# Designing a minibinder for an Lrp/AsnC family regulator

The target is an Lrp/AsnC family transcriptional regulator from Bacteroidales.

Target sequence: MDAIALDNTDIKLLKLLQENSKRPIKELAKLVNLSATPVADRIKRLEKEGYIRRYSAILSNAKLNKGFVVFCNVKLKQHTREYRSRFIKTVSKIEDITECYNISGEYDFMLKIYAQSMEHYKNFIVEMLNTEESIGCLQSIFAMEEIKQTNSIPF

Starting binder: MKIRVRLIKVDPETGIITFRYEEAGDGEDVNEQMIRLLRQALEVIKNPRIRRRLRDMLRSLEASQ

Predicted starting complex, target first:
């Protein structure tokens, strides 16, 4: 089945769903001036074609005792395929690391880490440096205040 | 292994604090190093909201001693 380019209605549905994905089909239909059936069909297509990857709730890290956020820059000991692969594999197994990017500049990777406290984060860093051979050094940049955080993609 | 912790940035206006960690041949406990460095940051940062955050971070580490 060939992918069909997004039309204006598709784009509007994506924006509405990104704002609130629990909107009923009837409400979405009214907003895009269609009946419910074609809206439901469009949403199923957008899911199947990968424009909508998944649905999830946005949770309060503070209320879940995960209010301590740190951005961590990582420099590998050497720029070898072995060290890179080992590091990526280790990161993929660690639930508290929610984002990992290969970055340009002095450091090789940037991580976003959720922790319960400064003590929990300290234990995490000590354990990482003691067990992950590929890491040469780490740099912690503490999130002192969350000014803006959104899961939305502007488009 | 032994870990050296360095405070490489403290910005009094923005409250940005950056620690760097690397392997060392010998050294003080990481907990004690971080406590000392956070106290140094408190000497510089004046913003009350950020100071409260720093004191909470210190209390967390001090409780684990």
């Amino acid at each position: 089945m060939d992918a069909i380019a997004l039309d204006n209605t598709d784009i509007k549905l994506l924006k509405l769903l990104q704002e609130n994905s629990k909107r009923p089909i009837k409400e979405l239909a009214k907003l895009v001036n269609l009946s419910a059936t074609p809206v439901a069909d469009r949403i199923k297509r957008l899911e199947k074609e990968g424009y909508i990857r998944r649905y999830s709730a946005i949770l309060s890290n503070a209320k879940l005792n995960k209010g301590f956020v740190v951005f961590c820059n990582v420099k590998l000991k050497q720029h070898t395929r072995e060290y890179r692969s080992r590091f990526i594999k280790t990161v993929s197994k660690i639930e508290d690391i929610t984002e990992c990017y290969n970055i340009s500049g002095e450091y090789d990777f940037m991580l976003k880490i959720y922790a319960q406290s400064m003590e929990h984060y300290k234990n995490f860093i000590v354990e990482m440096l003691n067990t992950e051979e590929s890491i040469g050094c780490l740099q912690s940049i503490f999130a002192m205040e969350e000014i803006k955080q959104t899961n939305s993609i502007p488009f | 292994m032994k870990i050296r912790v360095r405070l490489i940035k403290v910005d009094p206006e923005t409250g940005i604090i950056t620690f760097r960690y690397e392997e060392a041949g010998d050294g003080e406990d990481v907990n004690e190093q971080m406590i000392r460095l956070l106290r140094q940051a408190l000497e510089v940062i004046k913003n009350p909201r950020i100071r409260r955050r720093l004191r909470d971070m210190l209390r967390s580490l001090e409780a684990s001693q």

All structures and binding changes here are computed predictions, not measurements.

## Ile17 to Met, Ser60 to Gly, Ser64 to Thr

What happens with methionine in place of the binder's Ile17, glycine in place of Ser60 and threonine in place of Ser64? Ile17, on the second strand, grazes target residues including Met144. On the second helix, Ser60 hydrogen-bonds to the target's Ser117 and Glu119 backbone, and Ser64 rests on that glutamate.

The predicted effect is negative, so the starting design remains the baseline. Met17 reaches the target's Met144 and Thr64 keeps its contact, but glycine loses both hydrogen bonds, a plausible cost.

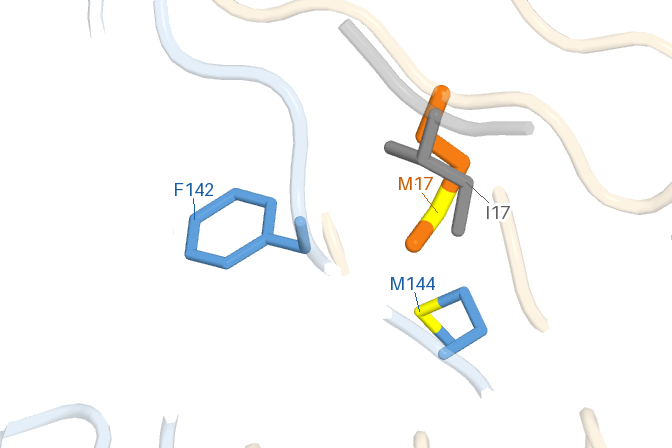
Methionine in place of Ile17 near the target's Phe142 and Met144, with the old side chain gray, the new one orange and target residues blue. These views use one predicted model apiece and draw its polar contacts as dashes; the discussion ignores those that don't recur across predictions.

## Met1 to Gly, Tyr21 to Phe

How about glycine in place of Met1 and phenylalanine in place of Tyr21? Met1 touches the target's Leu129 and Asn130. Tyr21, on the second strand, lies against target Ile125, Leu129, Leu138 and Ser140, hydrogen-bonding to Ser140 and the Leu138 backbone.

Predicted binding hardly moves, and the baseline stays. Gly1 lets go, while Phe21 retains Ile125 and the backbone bond. New contacts may compensate: binder Glu22 meets target Cys137, and binder Glu23 forms a salt bridge with target Lys77.

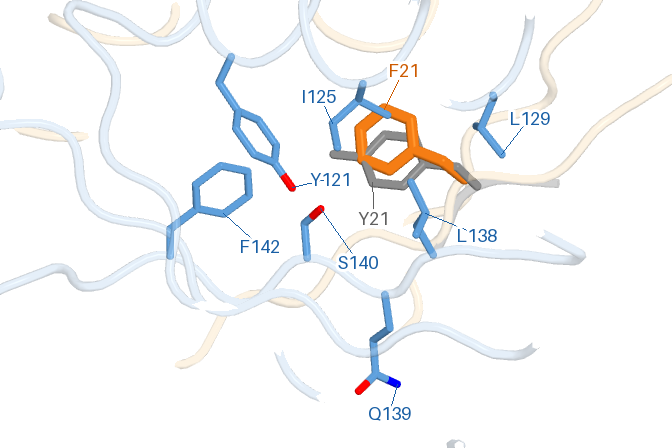
Phenylalanine in place of Tyr21, with the target's Ile125, Leu129, Leu138 and Ser140.

## Arg49 to Glu, Arg53 to Phe

What if the second helix has glutamate in place of Arg49 and phenylalanine in place of Arg53? Arg49 brushes the target's Glu145, while Arg53 leans on target Phe68 and Met144 and hydrogen-bonds to the Ala143 backbone.

This mutant is predicted to diminish binding. Phe53 adds contact with target Phe142 but cannot donate that hydrogen bond, and Glu49 may be repelled by Glu145.

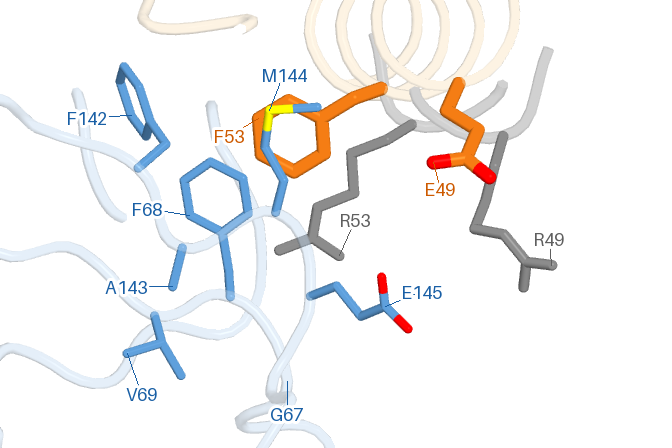
Phenylalanine in place of Arg53 and glutamate in place of Arg49, near the target's Phe68, Met144 and Glu145.

## Glu23 to Phe, Met57 to Ile

Now, what about phenylalanine in place of Glu23 and isoleucine in place of Met57? Glu23 only skims the target's Lys77, whereas Met57, on the second helix, nestles among target Phe68, Met118 and Phe142.

The pair is predicted to be very harmful. Phe23 finds target Leu129 and Gly136, but Ile57 keeps only Met118. A shorter, branched side chain probably cannot span this hydrophobic patch.

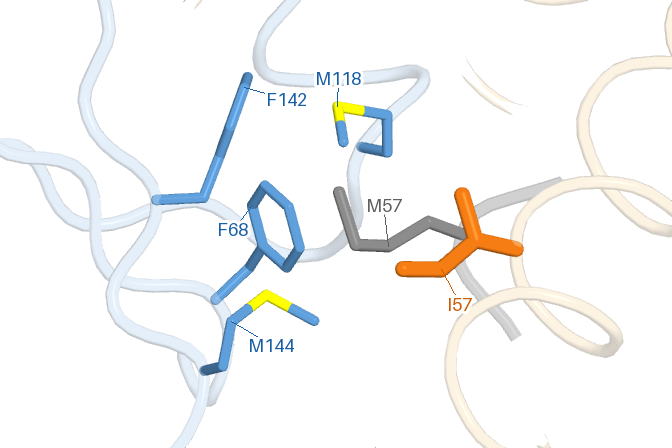
Isoleucine in place of Met57, with the target's Phe68, Met118 and Phe142.

## Thr18 to Tyr, Arg20 to Phe, Ser60 to Lys

What comes of tyrosine in place of Thr18, phenylalanine in place of Arg20 and lysine in place of Ser60? Thr18 contacts the target's Gln139, Arg20 lightly touches target Tyr107 and nearby residues, and Ser60 makes its hydrogen bonds.

The predicted effect is strongly negative. No reliable bound arrangement emerges, so contacts cannot tell us why.

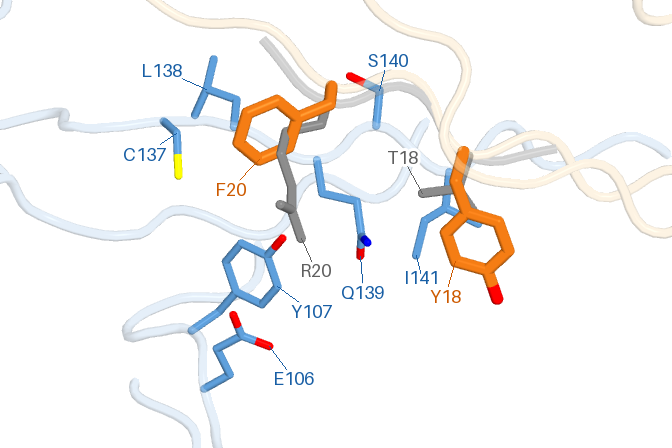
Phenylalanine in place of Arg20 and tyrosine in place of Thr18, near the target's Tyr107, Gln139 and Ile141.

## Tyr21 to His, Glu22 to Asn, Arg49 to Lys

How does the binder fare with histidine in place of Tyr21, asparagine in place of Glu22 and lysine in place of Arg49? Tyr21 sits by the target's Ile125 and Leu129; the other two graze target Cys137 and Glu145, respectively.

These swaps are predicted to diminish binding sharply, although Lys49 forms a salt bridge with Glu145. His21 keeps the hydrogen bonds but loses Leu129, and its polar ring may suit these greasy surroundings poorly.

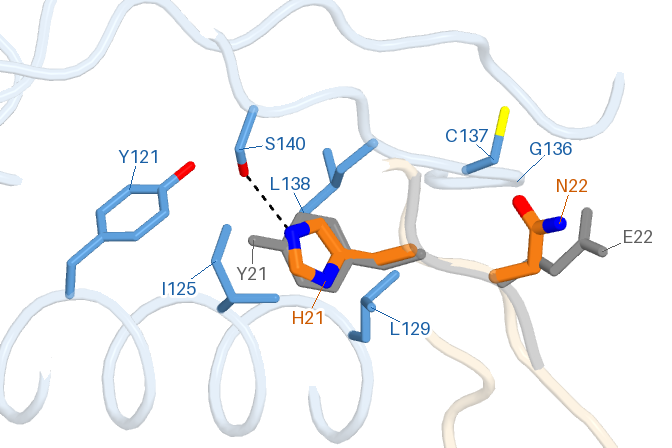
Histidine in place of Tyr21 and asparagine in place of Glu22, near the target's Ile125, Leu129 and Cys137.

## Ile16 to Val, Asn31 to Ser

What should we expect from valine in place of Ile16 and serine in place of Asn31? Ile16 has no lasting target contact. Asn31, on the first helix, presses against the target's Lys122 and hydrogen-bonds to it.

This mutant is predicted to boost binding and becomes the baseline, carrying both swaps forward. Ser31 keeps the hydrogen bond with less bulk, and Val16 stays off the target. Neither swap's contacts explain the gain.

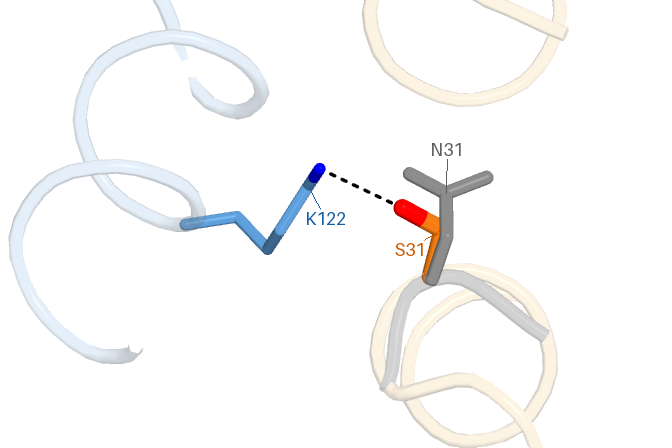
Serine in place of Asn31 beside the target's Lys122.

## Thr18 to Phe, Tyr21 to Phe, Met57 to Ile

What follows from phenylalanine in place of both Thr18 and Tyr21, with isoleucine in place of Met57? Thr18 now touches the target's Gln139 and Ile141, Tyr21 sits as before, and Met57 also reaches target Met144.

The combination is predicted to be very harmful. Phe18 keeps its partners and Phe21 drops target Leu129, while Ile57 misses target Phe142 and Met144. The binder also loses Ser60's hydrogen bonds and one from Ile17's backbone to Phe142. Since Phe21 was tolerated earlier, suspicion falls on Ile57 or Phe18.

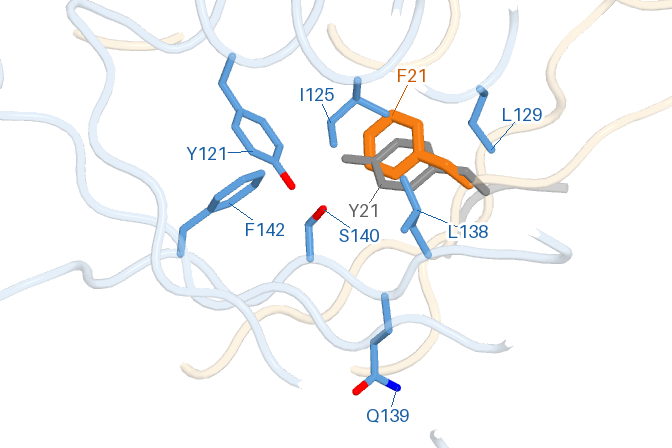
Phenylalanine in place of Tyr21, with the target's Ile125, Leu129 and Ser140.

## Phe19 to Tyr, Leu38 to Ile

What do tyrosine in place of Phe19 and isoleucine in place of Leu38 do? Phe19 lies on the target's Phe142 and pairs backbones with target Ser140. Leu38, on the first helix, just reaches target Met118.

The predicted effect is markedly negative. Tyr19 keeps both contacts, Ile38 has none, and binder Met57 slips off target Met144. Burying a hydroxyl or disturbing the helix could be costly, but the contacts say little.

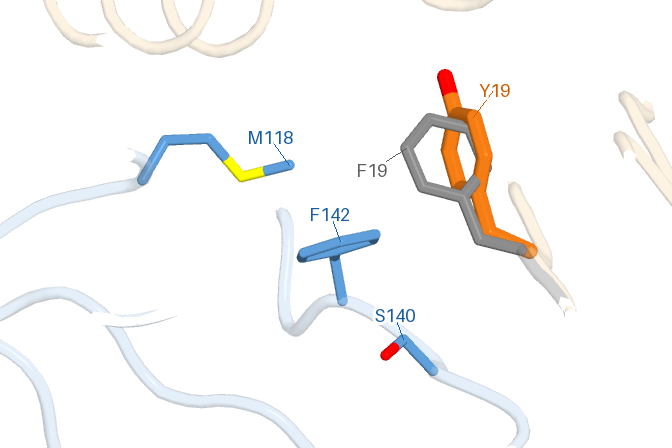
Tyrosine in place of Phe19, with the target's Met118, Ser140 and Phe142.

## Ile3 to Tyr, Ile17 to Phe, Tyr21 to His

What if the strands take tyrosine in place of Ile3, phenylalanine in place of Ile17 and histidine in place of Tyr21? Ile3 covers the target's Val126 and Leu129. Ile17 touches target Met144 and Phe142, bonding to the latter's backbone, and Tyr21 hydrogen-bonds to target Ser140.

Together they are predicted to diminish binding greatly. Tyr3 trades Val126 for a hydrogen bond to Leu129's backbone, Phe17 loses its backbone bond, and His21 loses Ser140. Looser pairing between binder and target strands may contribute.

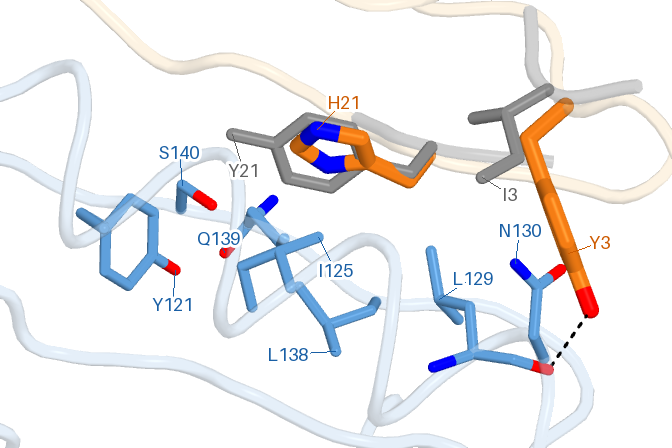
Histidine in place of Tyr21 and tyrosine in place of Ile3, near the target's Ile125, Leu129 and Ser140.

## Val30 to Ser, Leu54 to Met

And serine in place of Val30, with methionine in place of Leu54? Val30, on the first helix, fits against the target's Lys122 and Val126, and Leu54, on the second, against target Met144.

This mutant is predicted to be severely harmful. Both new residues merely graze those partners, and binder Ile17 loses its backbone bond. Small, polar serine probably replaces valine's hydrophobic surface poorly.

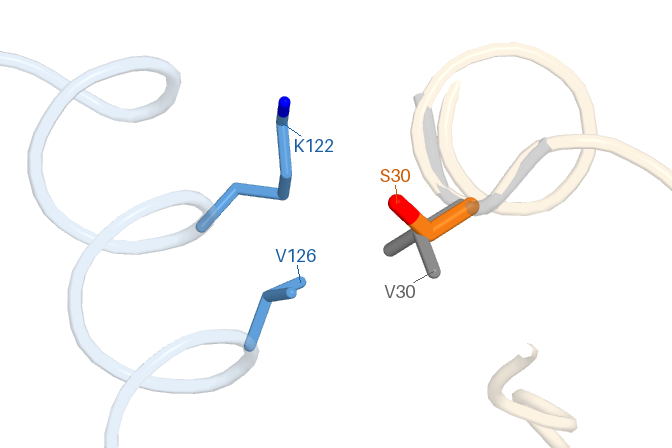
Serine in place of Val30 beside the target's Lys122 and Val126.

## Met1 to Gly, Met57 to His

Where do glycine in place of Met1 and histidine in place of Met57 lead? Met1 touches the target's Leu129 and Asn130, and Met57 spans target Phe68, Met118, Phe142 and Met144.

The predicted effect is negative. Gly1 retains only a backbone bond to Asn130, and His57 loses Phe142 and Met144. With Gly1 tolerated before, histidine's stiff, polar ring is the likelier cause.

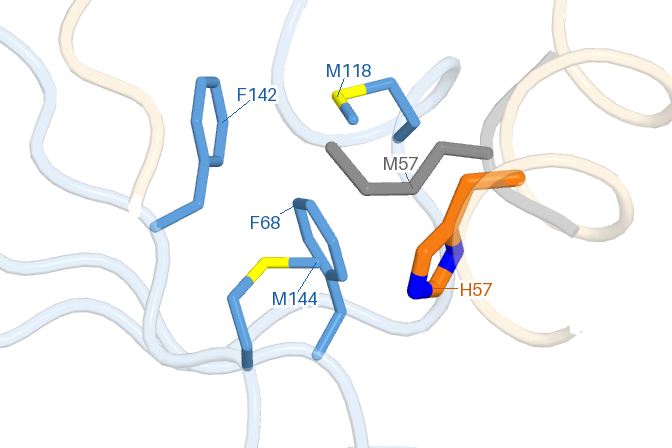
Histidine in place of Met57, with the target's Phe68, Met118, Phe142 and Met144.

## Phe19 to Leu, Tyr21 to Phe, Ser64 to Ala

What results from leucine in place of Phe19, phenylalanine in place of Tyr21 and alanine in place of Ser64? The old residues rest on the target's Phe142, its Ile125 and Leu129, and its Glu119, respectively.

This mutant is predicted to be helpful, and all three swaps enter the baseline. Leu19 and Ala64 keep their contacts, while Phe21 holds Ile125 but gives up Leu129 and the hydroxyl's bond to target Ser140. Binder Glu22, Glu23 and Leu38 engage target Cys137, Lys77 and Met118, respectively. The binder may settle more snugly, though no single swap can claim the credit.

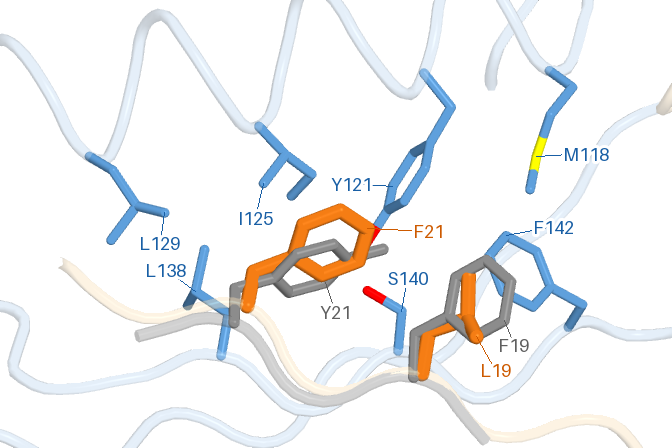
Phenylalanine in place of Tyr21 and leucine in place of Phe19, near the target's Met118, Ile125 and Phe142.

## Met1 to Asn, Ile17 to Met, Arg49 to Lys

How about asparagine in place of Met1, methionine in place of Ile17 and lysine in place of Arg49? Met1 lies on the target's Leu129 and Asn130, Ile17 on target Phe142 and Met144, and Arg49 now forms a salt bridge with target Glu145.

The swaps are predicted to be harmless but no advance, so the baseline stands. Asn1 only brushes Asn130, and Met17 loses Met144. Keeping the backbone bond to Phe142 and the salt bridge may be enough.

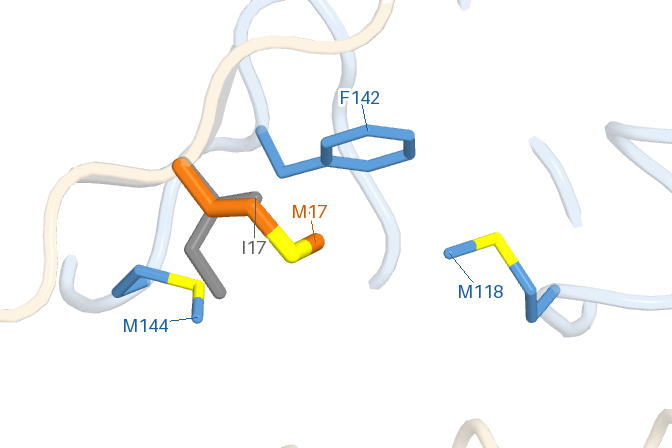
Methionine in place of Ile17, with the target's Phe142 and Met144.

## Leu19 to Ala, Phe21 to Ile, Ala64 to Val

What happens with alanine in place of Leu19, isoleucine in place of Phe21 and valine in place of Ala64? Leu19 touches the target's Phe142, Phe21 its Ile125 and Ser140, and Ala64 its Glu119.

This mutant is predicted to diminish binding. Val64 keeps its contact and the strand's backbone bonds survive, but Ala19 leaves Phe142 and Ile21 leaves Ser140. The smaller side chains probably underfill the interface.

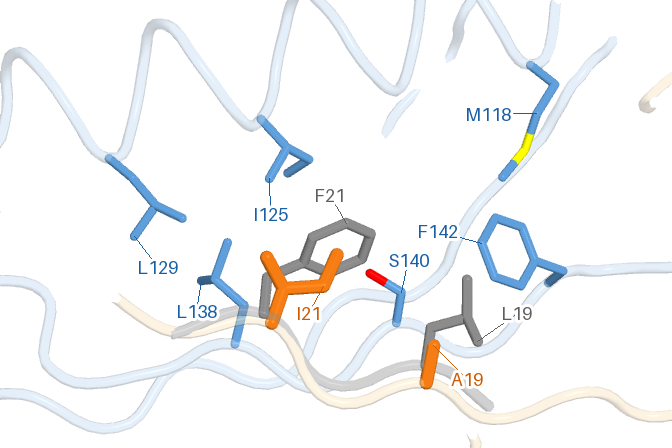
Isoleucine in place of Phe21 and alanine in place of Leu19, near the target's Ile125, Ser140 and Phe142.

## Ile17 to Tyr, Ile50 to Phe, Leu61 to Thr

What of tyrosine in place of Ile17, phenylalanine in place of Ile50 and threonine in place of Leu61? Both isoleucines contact the target's Met144, Ile17 also bonds to target Phe142, and Leu61 covers target Met118 and Glu119.

The predicted effect is heavily negative. Phe50 keeps Met144, but Tyr17 loses both it and the backbone bond, as though a ring disrupts strand pairing. Thr61 seems too short, scarcely reaching its partners.

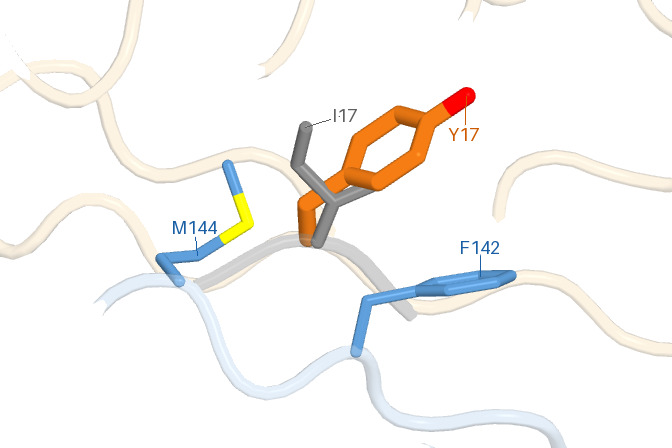
Tyrosine in place of Ile17, with the target's Phe142 and Met144.

## Leu19 to Ala, Phe21 to Met

What if alanine in place of Leu19 comes with methionine in place of Phe21? Here too, the old side chains rest on the target's Phe142 and on its Ile125 and Ser140.

The pair is predicted to be harmful. Ala19 again misses Phe142, and Met21 misses Ser140. Either the lost bulk or the lost ring could be responsible.

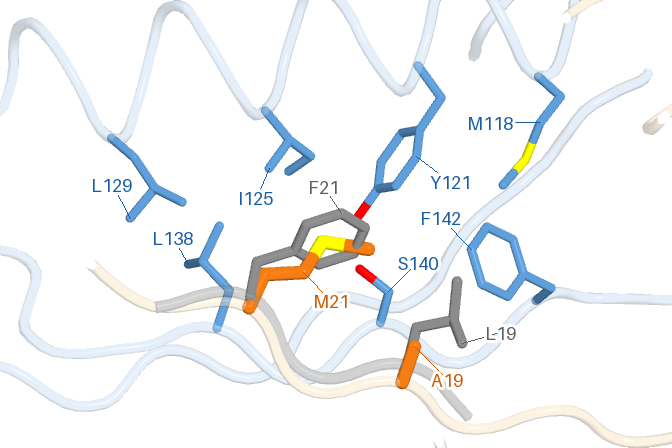
Methionine in place of Phe21 and alanine in place of Leu19, near the target's Ile125, Ser140 and Phe142.

## Met1 to Gly, Arg53 to Lys

What do we get from glycine in place of Met1 and lysine in place of Arg53? Met1 contacts the target's Leu129 and Asn130. Arg53 touches target Met144 and hydrogen-bonds to the target backbone at Gly67 and Ala143.

The predicted effect is neutral, leaving the baseline unchanged. Gly1 makes only a backbone bond to Asn130. Lys53 loses Gly67, keeps Ala143 and Met144, and adds target Phe68, suggesting that either long, positive side chain serves.

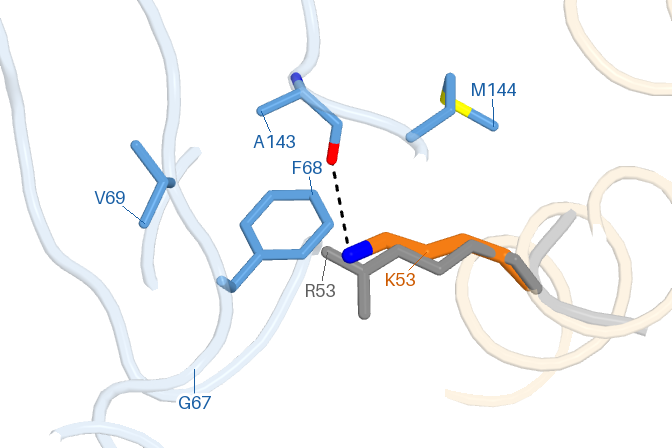
Lysine in place of Arg53, with the target's Gly67, Phe68, Ala143 and Met144.

## Arg20 to Met, Met34 to Gln, Arg53 to Trp

How does the binder respond to methionine in place of Arg20, glutamine in place of Met34 and tryptophan in place of Arg53? Arg20 skims the target's Tyr107 and Gln139, Met34 sits against target Met118 and Lys122, and Arg53 bonds to the target backbone.

These swaps are predicted to diminish binding drastically, and the binder cannot be placed with confidence. Polarity at 34 or bulk at 53 might be responsible, but no contacts can confirm it.

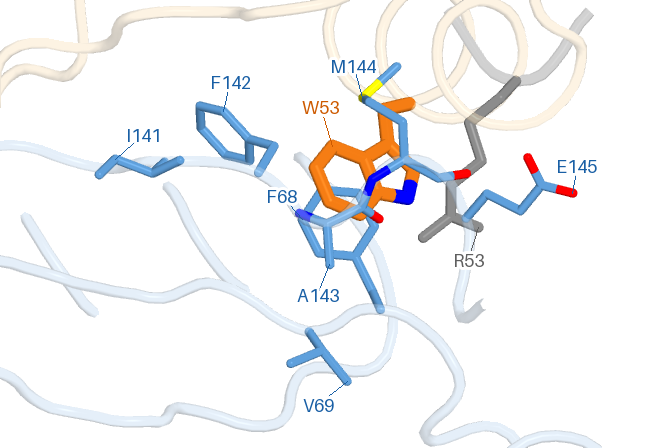
Tryptophan in place of Arg53, laid onto the earlier design's pose near the target's Phe68, Ala143 and Met144.

## What this target wants

The best design carries Val16, Leu19, Phe21, Ser31 and Ala64. It is predicted to bind better than the start, with a confidently modelled interface.

Final binder: MKIRVRLIKVDPETGVITLRFEEAGDGEDVSEQMIRLLRQALEVIKNPRIRRRLRDMLRSLEAAQ

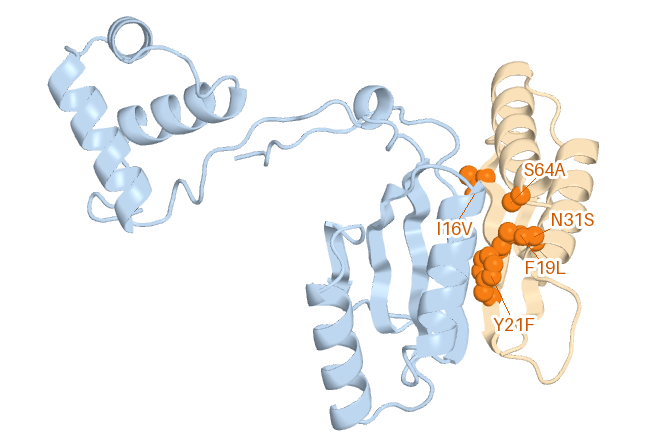
The final complex, with the target pale blue, the binder pale orange and side chains that differ from the start as orange spheres.

The predictions favor a binder strand whose positions 17, 19 and 21 pair backbones with the target's Phe142, Ser140 and Leu138. They prefer isoleucine or methionine at 17, leucine at 19 and phenylalanine at 21, with the larger Phe19 and Tyr21 also workable.

On the binder's helices, they favor Met57 across the target's Phe68, Met118, Phe142 and Met144, supported by hydrophobic Val30, Met34 and Leu61. Arginine or lysine suits 49, by the target's Glu145, and 53, by the target backbone. Serines at 31 and 60 and glutamate at 23 supply polar contacts, while Met1's side chain looks dispensable.

Because swaps came in groups, the warnings are inferences. The predictions disfavor rings at 17, 18 and 53, alanine or tyrosine at 19, histidine at 21, isoleucine or histidine at 57, and polar residues at 30, 34 and 61.